The starting design is an antibody Fv set against a PqqD family protein from Bacillus. All structures and outcomes described here come from computation, and none has been measured.

Target sequence: MTKYIRNPFVNSRVINNKFYISNHKQGYELNEVSKEIWVLLKNPTSINDITHYIIEEFDGDKDEISKDIEDFIIQLHSKELVDKV

Starting design: VH: EVQLQESGPSLVKPSQTLSLTCSVTGDSVSDYIWSWIRKFPGNKLEYMGYINVWGDTNYHPSLKSRISITRDTSKNQHYLQLSSVTTEDTATYYCANGSQSYWGEGTLVTVSA VL: DIVLTQSPATLSVTPGDSVSLSCRASQSVGYLLHWYQQKSHESPRLLIKYISVLESGIPSRFSGSGSGTDFTLSINSVETEDFGMYFCQQLDEPPFTFGGGTKLEIK

Structure prediction before any mutation:
Amino acid sequence: MTKYIRNPFVNSRVINNKFYISNHKQGYELNEVSKEIWVLLKNPTSINDITHYIIEEFDGDKDEISKDIEDFIIQLHSKELVDKV
Amino acid sequence: EVQLQESGPSLVKPSQTLSLTCSVTGDSVSDYIWSWIRKFPGNKLEYMGYINVWGDTNYHPSLKSRISITRDTSKNQHYLQLSSVTTEDTATYYCANGSQSYWGEGTLVTVSA
Amino acid sequence: DIVLTQSPATLSVTPGDSVSLSCRASQSVGYLLHWYQQKSHESPRLLIKYISVLESGIPSRFSGSGSGTDFTLSINSVETEDFGMYFCQQLDEPPFTFGGGTKLEIK
């Protein structure tokens, strides 16, 4: 089961009360949900576990949330913001 | 392949400022986070600090009052300045990318009167 | 600062031996521990990320294990090119400190 952990060299910055993380090229704004996911990734965490946690913590369409989380994690990995472990 | 190369003087007098340049070349994925690490006589490594894509820096607390890491993105170069050096700053200085998967060759700097 | 204590300081072995190198942290670092090799006249080389994930191109005779505060780098059947210095580094809390190193040398 593939797990992801955030790259320890990724920095974060608050700019105009918005939360950003940065890869080696550009910054990315995180909303309330994606910031919560970012916190979970402090430890190795699978997409399935992230999805279960977020569905329990936030309102919304379960299937839409699950797809959004998968897409988000794949994007984070492609931008070298997280590593597979 | 990414190549990193440190350059600067190999001998610096006590109380002066040590200044080094890290030049990055090659066809590769480049990190915008750059680290400086030094290795003392006796094989002790010290992480000195980094500079990120926004130009923010993070420095080892023991060096905070003396260290400056800067960059010139148009030259693909990053710079280390360490002020008020003593003989205890004699070390081999390395630059490395953020993931520390690529390291420069290192440059020995001797601090001696 | 998080202190990493590596032991032994020097390990003398014959090629073909299997060895284990220890790194102990002064507080938990979670999964954020990397291992580096440095041979004479070379720069450090990243071997293992996140306790146990081999970096691309690293031979499978290298492995990492441990958790929390106690970590081990293992080399199964040491080869002549493996002699040199080995360092652990924690990446949990700045400054990202290194251990004092273990010298692996030929007996």
């Amino acid at each position: 089961m593939t797990k992801y952990i955030r790259n320890p060299f990724v920095n974060s910055r608050v700019i105009n009360n918005k939360f950003y993380i940065s890869n080696h090229k550009q910054g990315y704004e995180l909303n309330e949900v994606s910031k919560e996911i970012w916190v979970l990734l402090k430890n190795p965490t699978s997409i399935n576990d992230i999805t279960h946690y977020i569905i329990e913590e936030f309102d919304g369409d379960k299937d839409e949330i699950s797809k959004d989380i998968e897409d988000f994690i794949i994007q984070l990995h492609s931008k070298e913001l997280v590593d597979k472990v | 392949e990414v190549q990193l190369q440190e350059s600067g003087p190999s001998l610096v007098k006590p109380s002066q400022t040590l200044s080094l340049t890290c030049s990055v070349t090659g066809d590769s994925v480049s990190d915008y986070i750059w680290s400086w690490i030094r290795k003392f006589p006796g094989n002790k490594l010290e992480y000195m600090g980094y500079i990120n894509v926004w130009g923010d820096t993070n420095y080892h607390p023991s060096l905070k009052s003396r260290i400056s890491i800067t960059r010139d993105t148009s030259k693909n170069q990053h710079y280390l300045q360490l002020s008020s050096v003593t003989t205890e700053d004699t070390a081999t200085y390395y630059c490395a990318n953020g993931s520390q998967s690529y390291w420069g060759e290192g440059t020995l700097v001797t601090v001696s009167a | 600062d998080i202190v990493l204590t590596q032991s032994p300081a020097t390990l003398s072995v014959t090629p073909g031996d299997s060895v284990s190198l220890s790194c102990r942290a002064s507080q938990s670092v979670g999964y954020l521990l990397h291992w580096y090799q440095q041979k004479s006249h070379e720069s450090p080389r990243l071997l293992i990320k996140y306790i146990s994930v081999l970096e691309s191109g690293i031979p499978s005779r290298f492995s990492g294990s441990g958790s929390g505060t106690d970590f081990t780098l293992s080399i199964n059947s040491v080869e002549t090119e493996d002699f040199g210095m080995y360092f652990c580094q924690q990446l949990d809390e700045p400054p990202f400190t290194f251990g004092g190193g273990t010298k692996l040398e030929i007996k």

Binder residues carry the prefix H: for the heavy chain or L: for the light chain, and residues without a prefix belong to the target. Numbering is sequential along each chain and follows no antibody scheme.

The heavy chain's CDR-H2 lies across target strands. H:W54 covers N11 to R13 and Y20 to S22, H:Y50 and H:N52 hydrogen-bond to N11, and H:D56 forms a salt bridge with R13. In CDR-H1, H:Y32 rests against H24, while H:D31 sits near the similarly charged E80.

The target loop carrying P8 and F9 meets both chains, with H:I33, L:L91 and L:F96 gathered around F9. Further along, L:Y50 touches I5, P8, D83 and V85 and hydrogen-bonds to D83. L:V53 also meets V85, and L:Y31 reaches P44. This is the first working design, the best so far, on which each trial is built and against which it is judged.

## Trial 1: L:Y50K

The substitution L:Y50K, in CDR-L2, is strongly disfavored by the calculation. The tyrosine lay against I5, P8, D83 and V85, but with lysine the model cannot place the binder with confidence, so there are no new contacts to inspect. Lysine could in principle pair with D83. A plausible reading is that a flexible, charged chain is a poor substitute for a broad ring on this largely nonpolar patch.

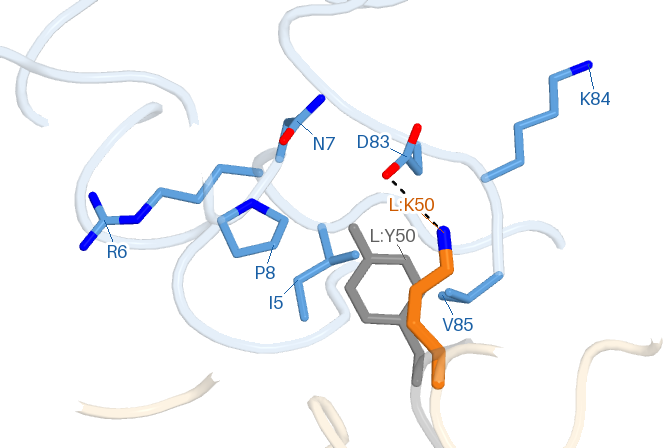
L:Y50K is shown near I5, P8, D83 and V85, with the old side chain in gray, the new one in orange and target residues in blue. Dashes in these pictures mark polar contacts in a single prediction; the discussion ignores those that don't recur across predictions.

## Trial 2: L:Y50L

With L:Y50L, the modelled interface deteriorates sharply. Again no reliable pose emerges. Leucine is nonpolar, which should suit I5, P8 and V85, but it is shorter than tyrosine, is not flat and cannot hydrogen-bond to D83. Hydrophobicity alone appears insufficient here.

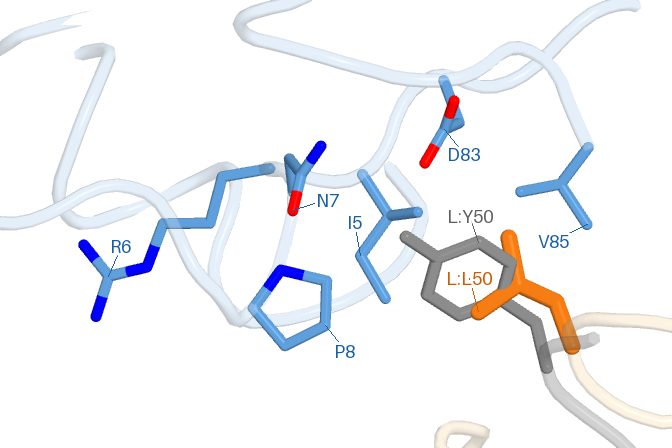
L:Y50L is shown with target residues I5 to P8, D83 and V85.

## Trial 3: H:D31L + H:V53L + L:Y31K

The combination H:D31L + H:V53L + L:Y31K makes the design far less likely to bind, by the model. Before the change, H:D31 in CDR-H1 was close to E80, H:V53 in CDR-H2 only grazed S22 to K25, and L:Y31 in CDR-L1 lay against P44. The variant's placement is too uncertain to read. Any relief from removing an acid near E80 might be outweighed by crowding from the leucines or by losing the ring at P44, but the three effects cannot be separated.

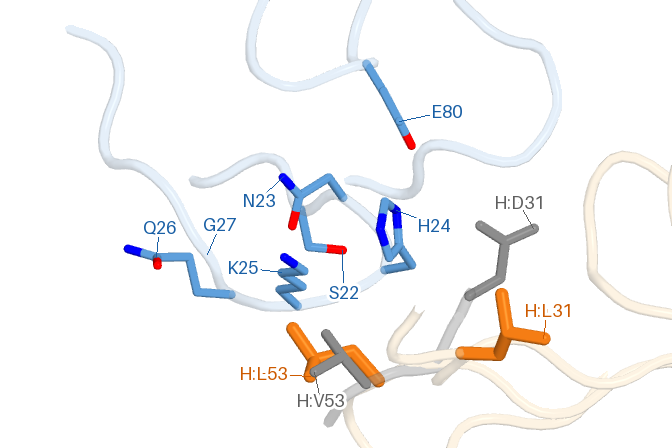
H:V53L and H:D31L are shown with the target stretch S22 to G27 and with E80.

## Trial 4: L:Y50V

L:Y50V is predicted to impair binding. This variant does yield a pose, in which valine keeps contact with I5 and V85 but loses P8 and D83, including the hydrogen bond. The small side chain seems to cover only part of the surface that tyrosine spans. The working design keeps its tyrosine.

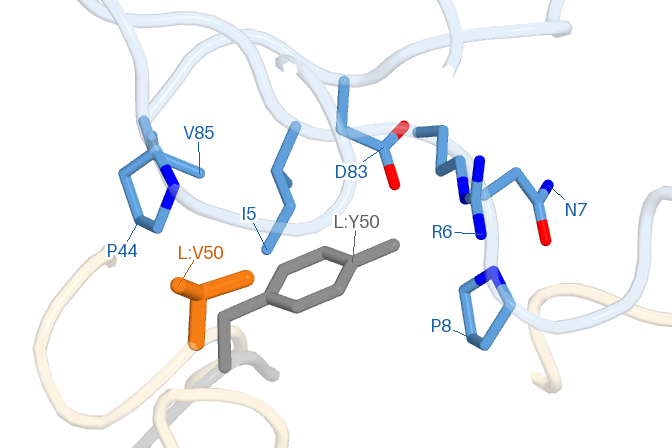
L:Y50V is shown among I5, P8, P44, D83 and V85.

## Trial 5: L:Y50I

The calculation strongly disfavors L:Y50I. No dependable binding arrangement is found. Like leucine and valine, isoleucine lacks the ring and hydroxyl that let tyrosine join the nonpolar patch to D83. The contacts do not explain why it fares worse than the smaller valine.

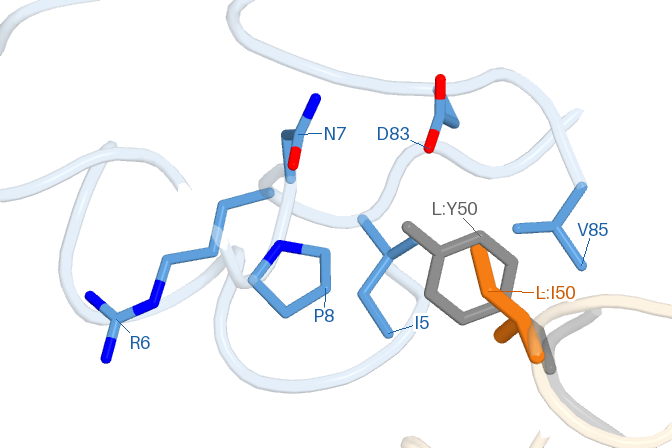
L:Y50I is shown beside I5 to P8, D83 and V85.

## Trial 6: H:I33F + L:Y31V + L:Y50V

Together, H:I33F + L:Y31V + L:Y50V are predicted to impair binding severely. They put a larger residue in CDR-H1 next to F9 and shrink the tyrosines facing P44 and the I5 patch, and the model no longer settles on a pose. L:Y50V alone was less damaging, so one or both of its partners probably add to the loss. The starting design remains the working design.

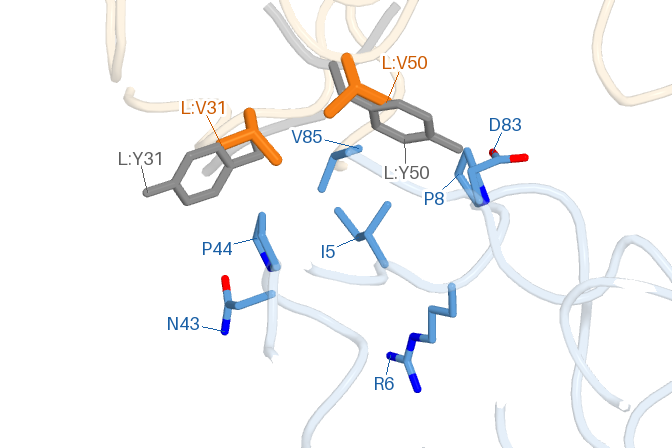
L:Y50V and L:Y31V are shown with I5, P8, N43, P44, D83 and V85.

## Trial 7: H:Q100K

H:Q100K, in CDR-H3, is predicted to improve binding. The glutamine made only glancing contact with F9, whereas the lysine forms a salt bridge with E80. Its long side chain ends in a positive charge, a natural partner for a target acid that had the negative H:D31 nearby. That pairing is the likely source of the gain, and H:Q100K enters the working design.

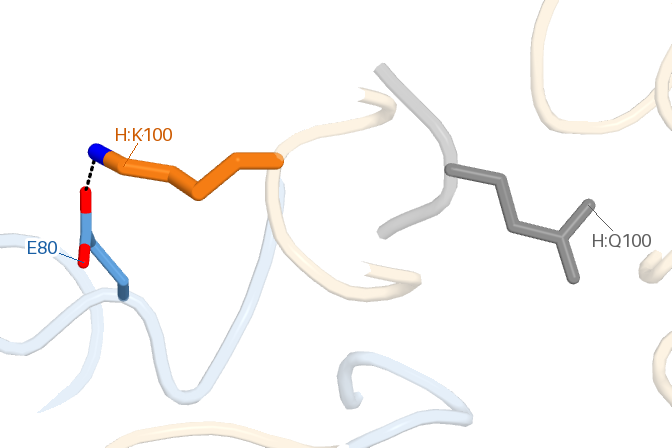
H:Q100K is shown with E80, the old binder being laid onto the new pose.

## Trial 8: H:I33T

The modelled interface improves with H:I33T. Isoleucine offered F9 only nonpolar contact. Threonine, similarly branched but smaller, still lies against F9 and also hydrogen-bonds to its backbone. Serving both the nonpolar and polar parts of one target residue probably accounts for the benefit, which comes even though the salt bridge between H:K100 and E80 is absent from this pose. H:I33T is carried forward.

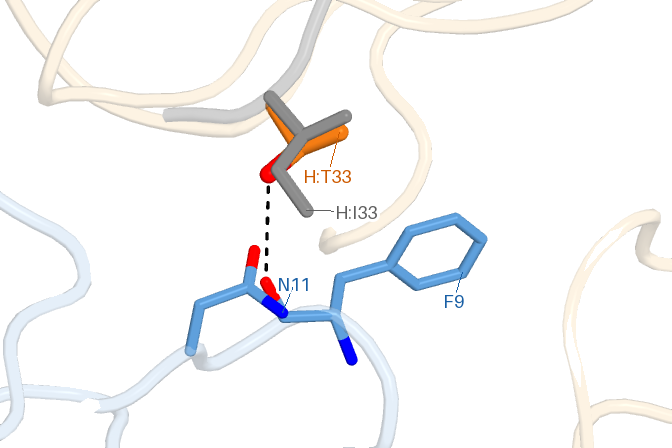
H:I33T is shown next to F9 and N11.

## Trial 9: H:G98L + L:L32N + L:E93S

The set H:G98L + L:L32N + L:E93S is favored by the calculation. In CDR-H3, glycine hardly reached F9, and leucine now presses against it. In CDR-L1, L:L32 contacted P8, while the asparagine only brushes I5 and P8. Neither L:E93 nor its serine replacement in CDR-L3 has a steady target contact.

Elsewhere, H:S99 trades a hydrogen bond to N23 for contact with F9, and the H:K100 salt bridge to E80 returns. Fuller enclosure of F9 is an attractive explanation, but no substitution is tested alone, so the credit belongs to the set. All three join the working design.

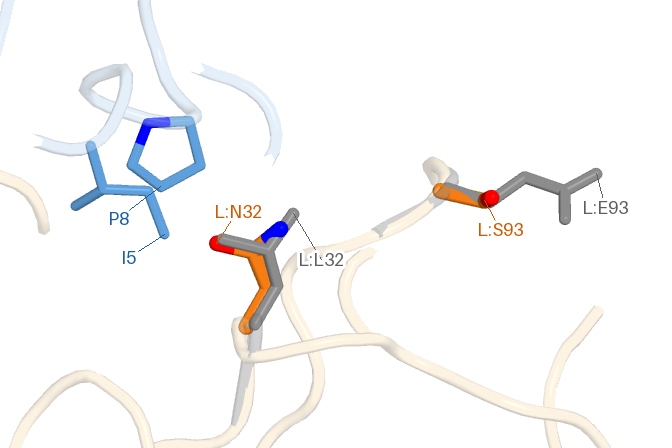
L:L32N and L:E93S are shown with I5 and P8.

## Trial 10: H:K100G

H:K100G leaves the design much less likely to bind, by the model. Removing the side chain eliminates the group that paired with E80, and the binder's position becomes uncertain. This agrees with the benefit of lysine in trial 7. However, the design in trial 8 did well without the bridge, so glycine may also hurt by making CDR-H3 more flexible. The lysine stays.

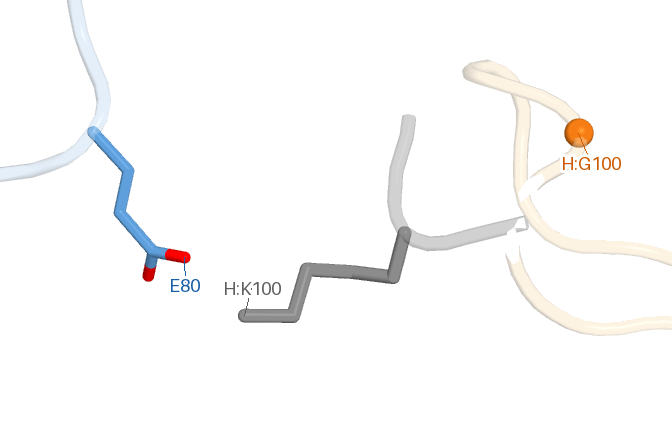
H:K100G is shown with E80, the variant being laid onto the earlier design's pose.

## Trial 11: L:V53F

Predicted binding is essentially unchanged by L:V53F. Valine and phenylalanine at this CDR-L2 position both contact V85, and the larger ring finds no additional partner. Elsewhere, L:Y31 gains contact with I5 while H:W54 loses Y20. The position seems to accept extra nonpolar bulk without profiting from it, and the working design retains valine.

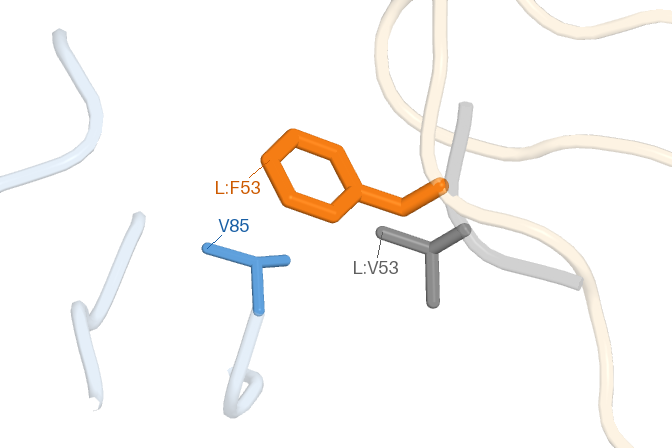
L:V53F is shown beside V85.

## Trial 12: H:V53N

The calculation is about neutral on H:V53N. In the working design, valine lies against S22, N23 and H24. Asparagine keeps contact with the latter two and hydrogen-bonds to N11, S22 and the H24 backbone. H:Y32 also gains a hydrogen bond to H24, and L:Y31 reaches I5.

Against these gains, H:T33 loses its bond to the F9 backbone, H:S30 loses K25 and H:W54 loses Y20. The changes may simply cancel, especially since polar groups give up bonds to water when they form bonds at an interface. The substitution is not kept.

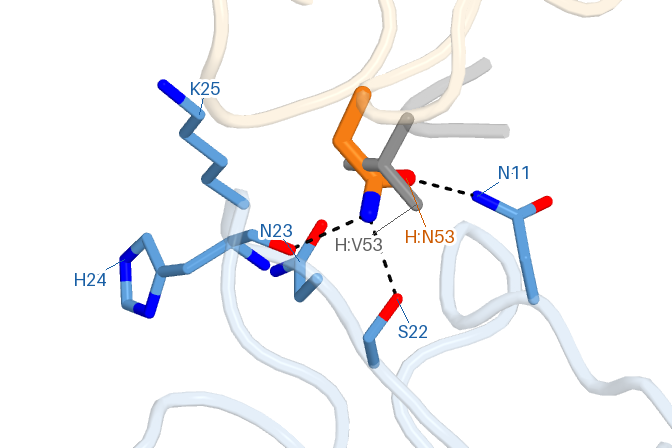
H:V53N is shown with N11 and S22 to K25.

## Trial 13: L:L91F

With L:L91F, in CDR-L3, the modelled interface deteriorates. Phenylalanine touches P8 and F9 just as leucine did, while L:Y31 gains I5 and H:S30 loses K25. These contacts do not clearly explain the decline. The larger, stiffer ring may fit less well in the already occupied space around F9. Leucine is retained.

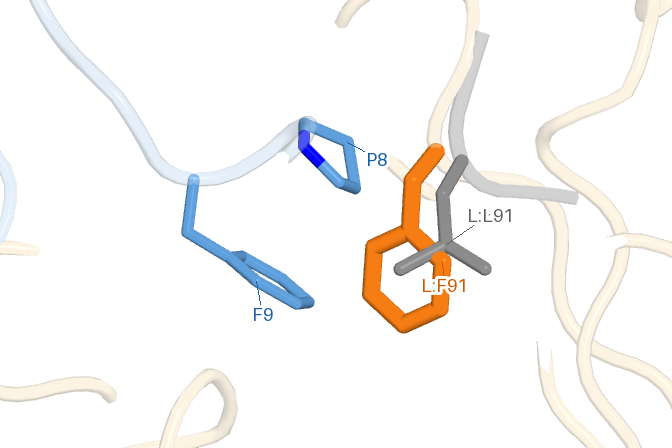
L:L91F is shown against P8 and F9.

## Trial 14: H:T33S + H:W54F + H:L98Q

H:T33S + H:W54F + H:L98Q leaves the design about as likely to bind as before, by the model. Serine gives up both of threonine's interactions with F9 and only skims N11 and N23. H:F54 keeps R13 and S22, loses Y20, and adds N11, S12 and a hydrogen bond from its backbone to R13. H:Q98 still contacts F9, as leucine did.

CDR-H1 also rearranges around K25. H:D27 forms a salt bridge with it, and H:D31 leaves H24 to lie against K25, now bonding backbone to backbone, while H:S30 loses contact. Gains here may offset the loss at F9, so no single substitution can be called neutral. None is carried forward.

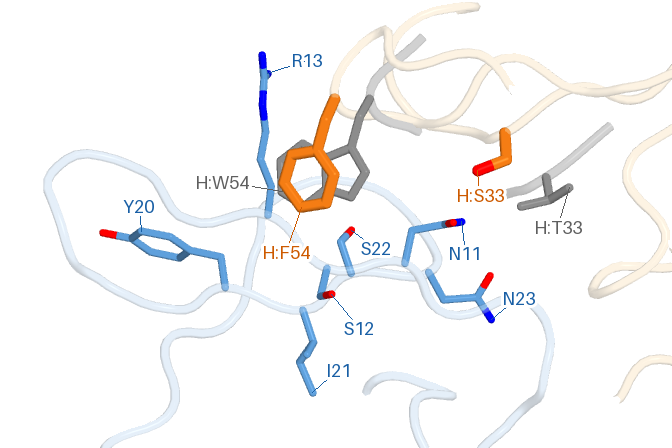
H:W54F and H:T33S are shown with N11 to R13 and Y20 to N23.

## Trial 15: L:Y50Q

L:Y50Q is disfavored by the calculation. Glutamine keeps I5 and P8 and hydrogen-bonds to the R6 backbone, but it loses V85 and all contact with D83. CDR-H1 shifts around K25 as in the previous trial, including the H:D27 salt bridge, without rescuing the result. Like valine, glutamine covers only part of tyrosine's footprint, which suggests that spanning the whole patch matters.

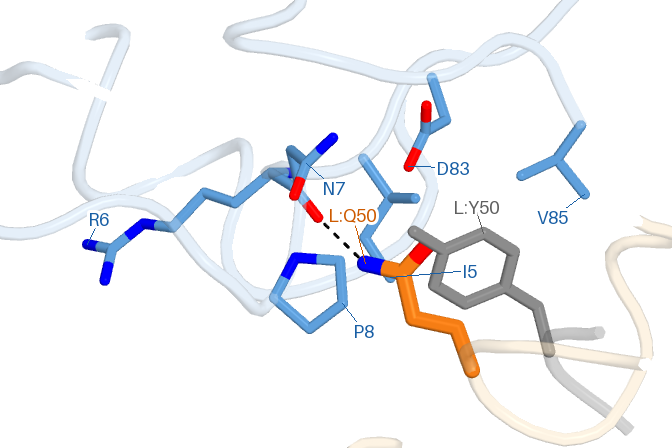
L:Y50Q is shown with I5 to P8, D83 and V85.

## The final design and the target's preferences

The best design is the one reached in trial 9, carrying H:I33T + H:G98L + H:Q100K + L:L32N + L:E93S. It is predicted to bind far better than the start, and its interface is modelled with confidence.

Final design: VH: EVQLQESGPSLVKPSQTLSLTCSVTGDSVSDYTWSWIRKFPGNKLEYMGYINVWGDTNYHPSLKSRISITRDTSKNQHYLQLSSVTTEDTATYYCANLSKSYWGEGTLVTVSA VL: DIVLTQSPATLSVTPGDSVSLSCRASQSVGYNLHWYQQKSHESPRLLIKYISVLESGIPSRFSGSGSGTDFTLSINSVETEDFGMYFCQQLDSPPFTFGGGTKLEIK

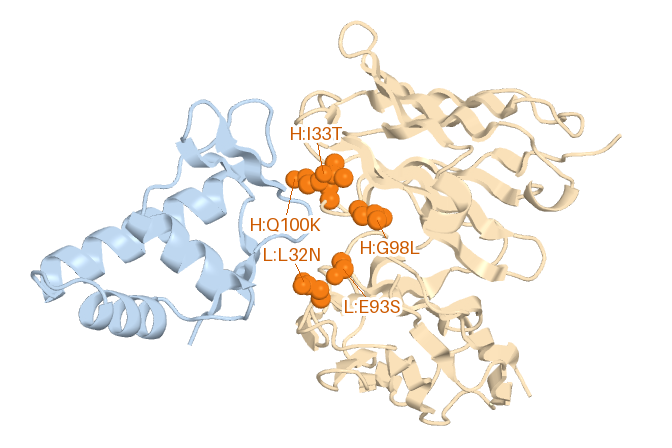
The whole final complex is shown with the target in pale blue, the binder in pale orange and the side chains that differ from the start as orange spheres.

The predictions favor tyrosine at L:50, where its ring and hydroxyl span I5, P8, V85 and D83. They favor a long, positively charged side chain at H:100 facing E80. Around F9, they favor close contact from H:L98, H:S99, L:L91 and L:F96, with threonine at H:33 adding a bond to the target backbone, although H:L98 is supported only as part of a set.

The final model also has an aromatic residue at H:54 over the strands, H:N52 bonded to N11, H:D56 paired with R13, and H:Y32 engaging N23, H24 and E80. None of these is tested alone, so their importance is less certain. There is more freedom at L:53, which accepts valine or phenylalanine, and at H:53, which accepts valine or asparagine.

The calculations argue against aliphatic residues, lysine or glutamine at L:50, glycine at H:100 and phenylalanine at L:91. Extra bulk or extra hydrogen bonds do not by themselves improve predicted binding, so each new contact should be weighed against those it displaces.